# Side-chain substitutions in a nanobody directed at a phage head morphogenesis domain

The target was a phage head morphogenesis domain-containing protein from Candidatus Jettenia sp. AMX1, possibly a single domain of it, and the starting binder was a 114-residue nanobody. Every structure and binding outcome here was predicted by computer, and none was measured.

Target sequence: MADKEHKKYIQKLYKFFMENKDDRPYWQWIAIVDPSTCTQCKVLDGKVFYYNDPIWQKHLPPIHKGCRCRFRAYDHEDIKEKRLCVSKGEHYV

Starting nanobody: QVQLVESGGGLVQVGGSLRLSCVVSGSISDLYEIGWYRQAPGKRREMVADIEVNGTADYAGSVKGRFTISRDNAKKTSYLQMNNVKPEDTGVYYCRLYWLGSYWGQGTQVTVSS

Residues are numbered sequentially along each chain, not by an antibody scheme. In the starting model, the nanobody's L31, W99 and L100 rested on the target's helical F16, and its V53 lay against target Y9. The binder's acidic E33, D50, E52 and D58 formed salt bridges with the target's basic R24, R70, R72 and K82, while binder R96 paired with target D75. Each variant was made from, and compared with, the best design so far, called the parent sequence.

1. L100K was flagged as a predicted affinity gain. In CDR3, the leucine had packed against target F16 and E19, whereas the lysine only grazed these and N20. A positive charge may have suited the neighbourhood of E19, although no salt bridge appeared. The substitution was kept.

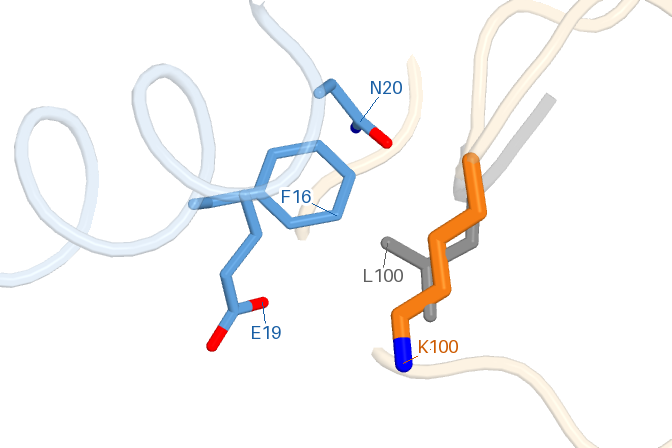
L100K beside target F16, E19 and N20, with the old side chain gray, the new one orange and target residues blue. Throughout, dashed lines are the polar contacts of just the one model drawn; only those that persist from model to model count as bonds in the text.

2. Applied to this parent, L31D was predicted to be detrimental to binding. This CDR1 position traded packing on target F16 for a salt bridge with target K12, and binder E46 came close to the like-charged target E81. The new ion pair probably did not repay the lost hydrophobic contact.

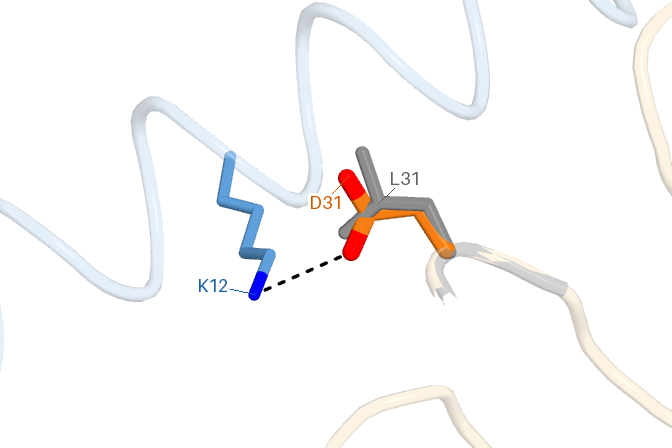
L31D near target K12, with the old binder laid onto the new pose.

3. Given N54L, the variant was expected to fall short of the parent sequence in binding. The CDR2 asparagine had only brushed target Y9 and R70, and the leucine packed against both. These fuller contacts did not explain the loss.

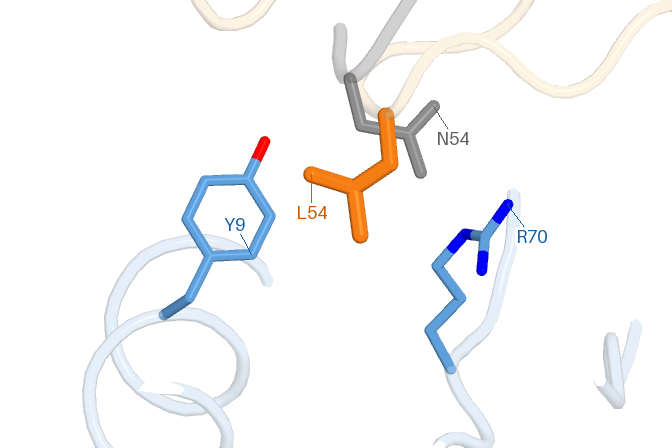
N54L with target Y9 and R70.

4. With E52Y, Y98E and K100G in the sequence, predicted affinity was far lower. In the parent, E52 had paired with target R70, Y98 had touched target R24 and hydrogen-bonded to D78, and K100 had made only light contacts. The variant could not be placed reliably, and no single substitution could be blamed.

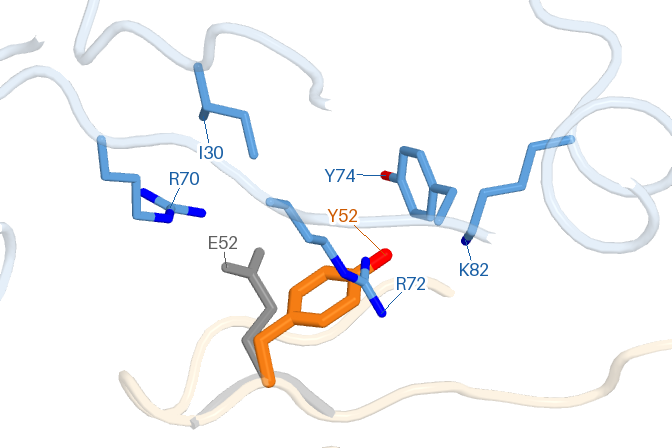
E52Y among target I30, R70, R72, Y74 and K82, with the variant laid onto the earlier pose.

5. The variant carrying D50E, V53Q and T56W was modelled as binding far more weakly than its parent. E50 kept the salt bridges to target R72 and K82 but lay near the acidic D78. Q53 loosened the packing on target Y9, while W56 packed on target R70. Binder R96 also approached target R24, so charge repulsion may have contributed, but the three CDR2 substitutions were not separated.

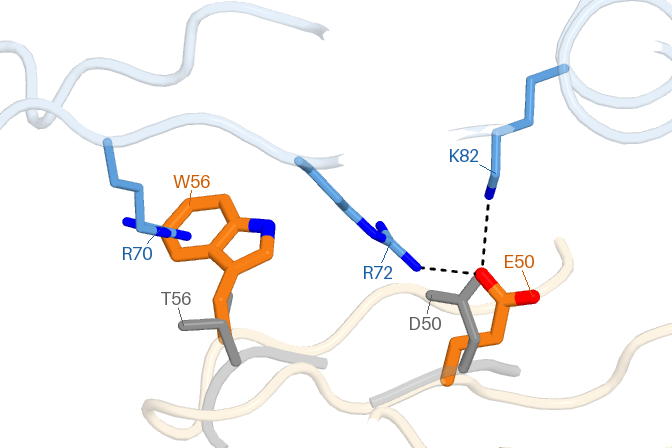
D50E and T56W with target R70, R72 and K82.

6. V53I made no appreciable difference to predicted binding. The valine had packed on target Y9, and the longer isoleucine packed on target F16 instead. One aromatic partner apparently served as well as the other, and the parent was retained.

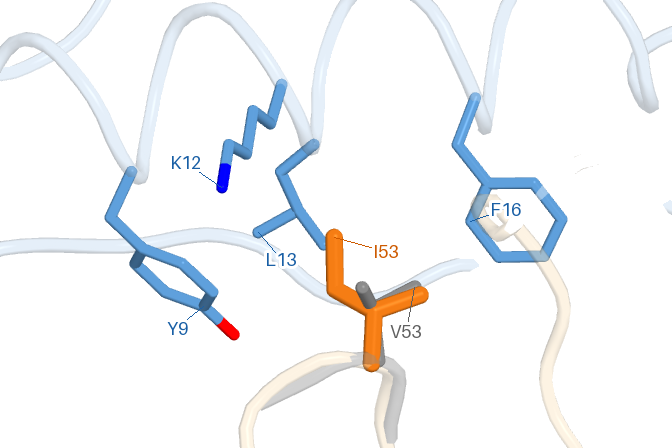
V53I near target Y9, K12, L13 and F16, with the old binder laid onto the new pose.

7. D58W was flagged as a predicted gain in affinity. This CDR2 position gave up a salt bridge with target K82 and packed against I30 and R72 on the target's strands. A broad indole ring can cover both an aliphatic side chain and an arginine, which plausibly outweighed the lost ion pair. The variant became the parent sequence.

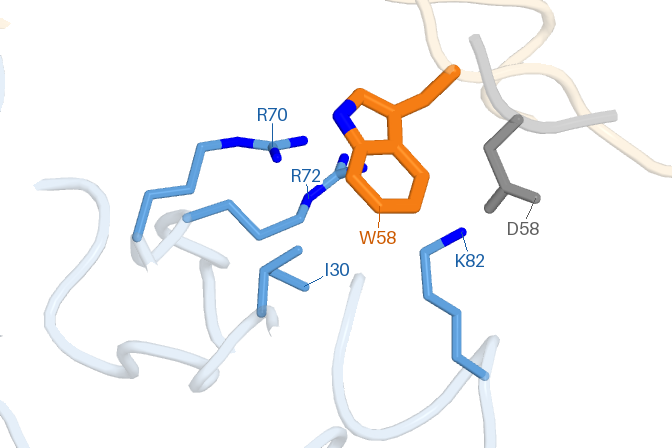
D58W with target I30, R70, R72 and K82.

8. T56S was predicted to be detrimental to binding. The threonine had lightly touched target R70, but the serine made no lasting contact, and binder W58 lost its packing on target I30. The threonine methyl group may have helped to seat this part of CDR2.

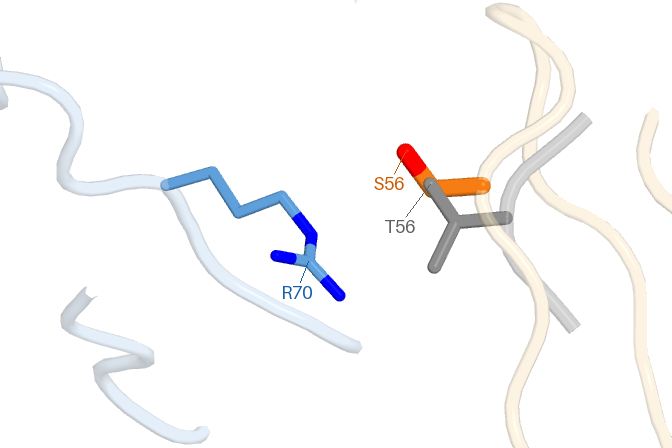
T56S beside target R70.

9. Given Y32G, R96L and S102I, the variant was expected to bind far less well than its parent. The substitutions removed Y32's slight contact with target F16, R96's salt bridges to target D23 and D75, and S102's hydrogen bond to D23. Losing polar partners for these acidic residues was a plausible cause, but the model gave no dependable placement.

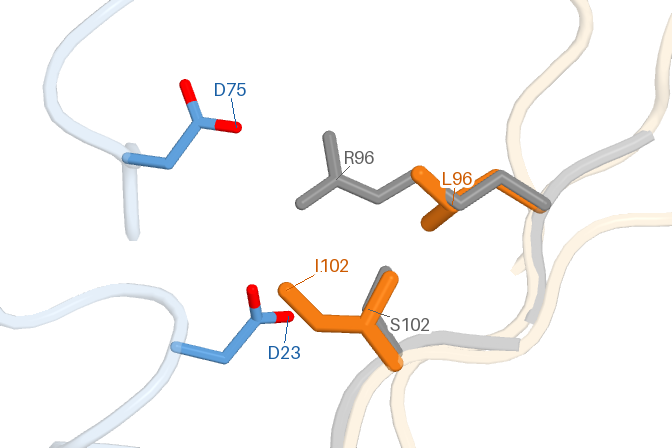
S102I and R96L near target D23 and D75, with the variant laid onto the earlier pose.

10. Once E33D, N54F and G101Q were introduced, computed affinity was much lower. In the parent, E33 had packed on target F16 and paired with R24, N54 had rested on target Y9, and G101 had skimmed target N20 and D23. The variant's position was too uncertain to attribute the loss.

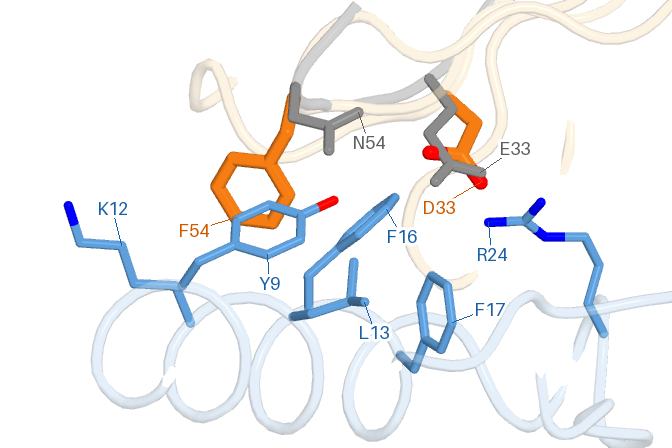
E33D and N54F near target Y9, K12, L13, F16, F17 and R24, with the variant laid onto the earlier pose.

11. The Y98A variant was predicted to bind about as strongly as its parent. Alanine still packed on target R24, suggesting that the ring was dispensable. The nanobody shifted, losing some contacts with target Y9 and F16, while its E33 paired with target R72 and its framework M47 reached target E81. The substitution was not adopted here.

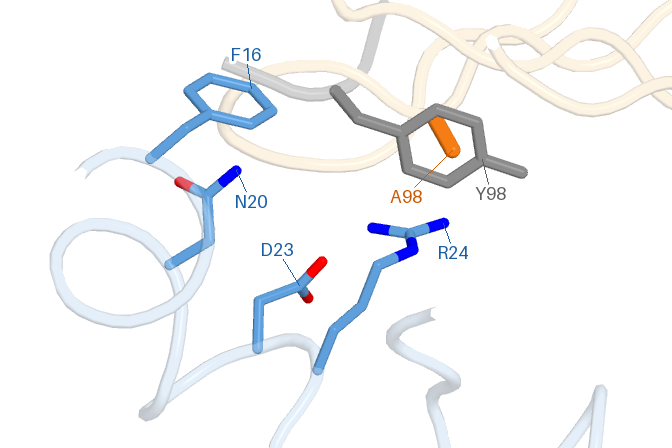
Y98A with target F16, N20, D23 and R24.

12. G101F hurt predicted binding severely. The CDR3 glycine had lain just within reach of target N20 and D23, and the variant had no trustworthy placement. A bulky ring may have crowded this spot, or the loop may have needed glycine's backbone flexibility.

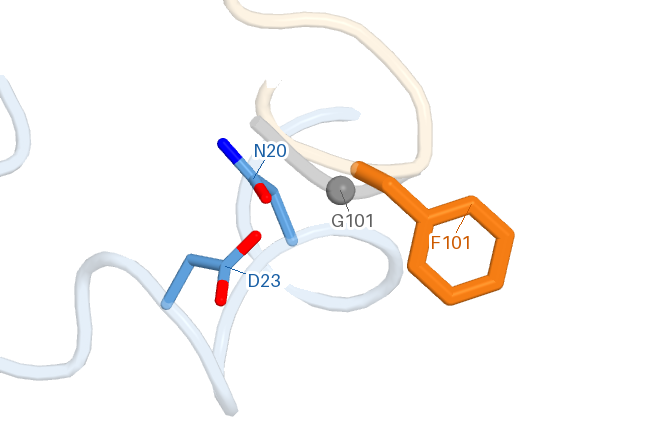
G101F beside target N20 and D23.

13. Together, A57P, Y98A and S102T were flagged as a predicted affinity gain. Position 57 made no persistent target contact before or after, A98 stayed on target R24, and T102 exchanged a hydrogen bond to target D23 for light contact with R24 and D75. The nanobody again shifted, loosening from target Y9 and F16 as its E33 paired with target R72 and its Y37 hydrogen-bonded to target E77. Since Y98A alone had been neutral, the gain presumably required at least one of its companions. All three were carried forward.

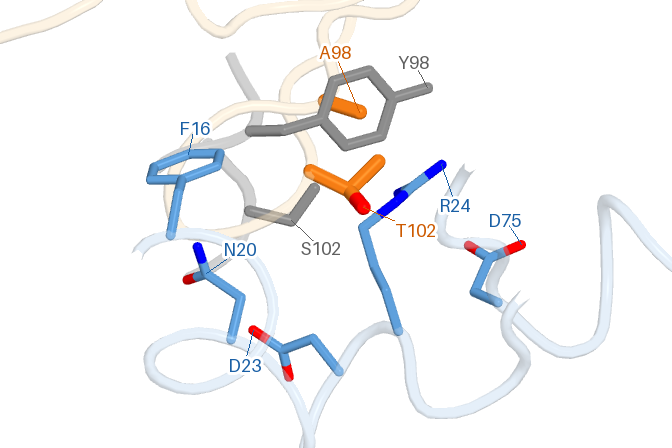
Y98A and S102T with target F16, N20, D23, R24 and D75.

14. Applied to the new parent, E52M was predicted to impair binding. Methionine packed on target I30 and R72 but could not replace the glutamate's salt bridge to target R70, and binder T56 lost its hydrogen bond to that arginine. Charge seemed to matter more here than hydrophobic packing.

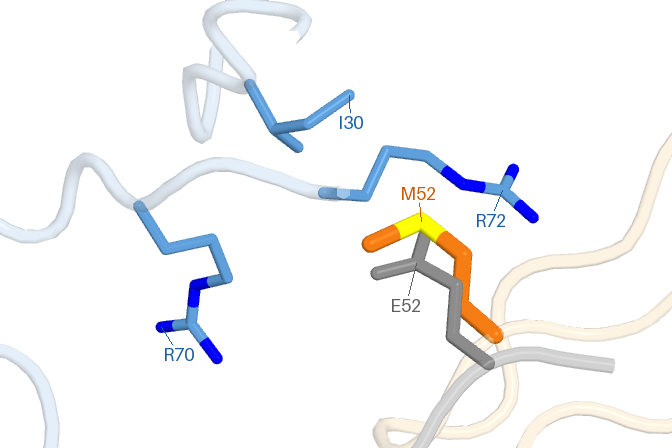
E52M with target I30, R70 and R72.

15. Given E52T, the variant was expected to fall far short of the parent in binding. Threonine still touched target R72, but the same two bonds to R70 disappeared. Being uncharged and also short, it probably lacked even the partial compensation that methionine had offered.

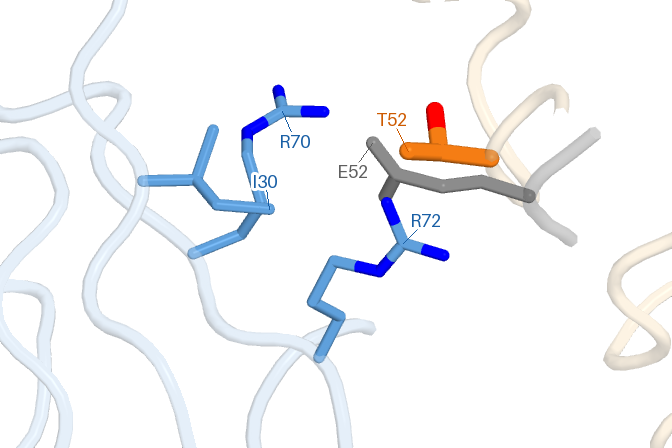
E52T beside target I30, R70 and R72.

16. With V53S in place, predicted affinity was essentially unchanged. The valine now only grazed target Y9 and L13, and serine grazed Y9, so there was apparently little to lose. Valine was retained.

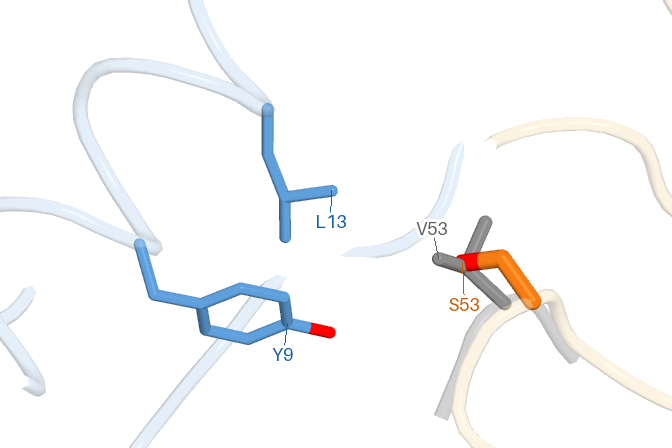
V53S near target Y9 and L13.

17. The R96L variant was modelled as binding far more weakly than its parent. The CDR3 arginine had bridged target D75 and D78, whereas leucine made no sustained contact. Those ion pairs appeared to be worth much more than any repulsion from the nearby target R24.

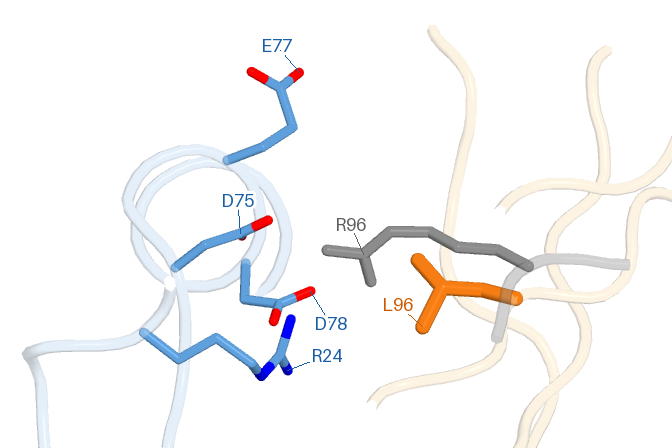
R96L with target R24, D75, E77 and D78.

18. T102Y left predicted binding about the same. Tyrosine turned light contacts into packing on target R24 and a hydrogen bond to D75, but binder Y37 lost its hold on target E77. The changes may have cancelled, and the parent stood.

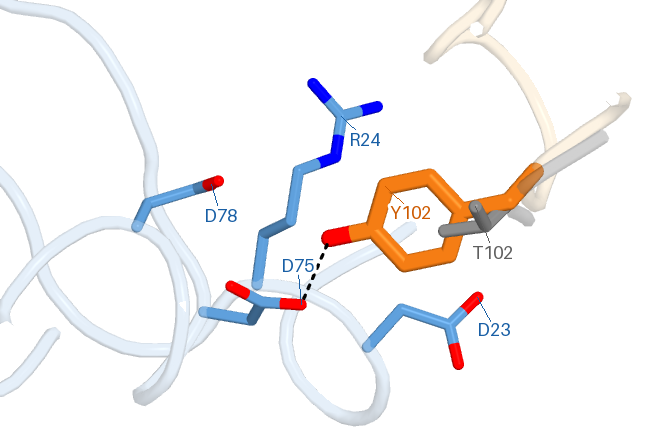
T102Y with target D23, R24, D75 and D78.

The best design was variant 13, carrying A57P, D58W, Y98A, S102T and L100K. It was predicted to bind far better than the starting nanobody, through a confidently modelled interface.

Final nanobody: QVQLVESGGGLVQVGGSLRLSCVVSGSISDLYEIGWYRQAPGKRREMVADIEVNGTPWYAGSVKGRFTISRDNAKKTSYLQMNNVKPEDTGVYYCRLAWKGTYWGQGTQVTVSS

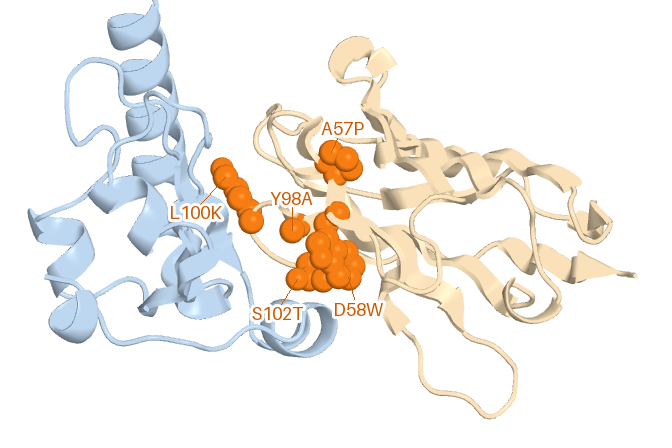
The final complex, with the target pale blue, the binder pale orange and side chains that differ from the start as orange spheres.

Against this target, the predictions favored complementary charges supported by nonpolar packing. The clearest needs were glutamate at binder position 52, facing target R70, and arginine at 96, facing target D75 and D78. Binder E33 and D50 supplied further acids for target R72 and K82, and framework Y37, R44 and M47 met target E77 and E81, although none was tested alone.

Target F16 was covered by binder L31, W99 and K100, with leucine preferred to aspartate at 31 and lysine to leucine at 100. The predictions also favored tryptophan at 58, which ended against target K82, and threonine at 56, hydrogen-bonded to target R70. Binder positions 53, 98 and 102 tolerated side chains of different sizes. The changes to avoid were removing the charge at 52 or 96, placing a bulky ring at 101, and substituting leucine at 54, where extra contact came with weaker predicted binding.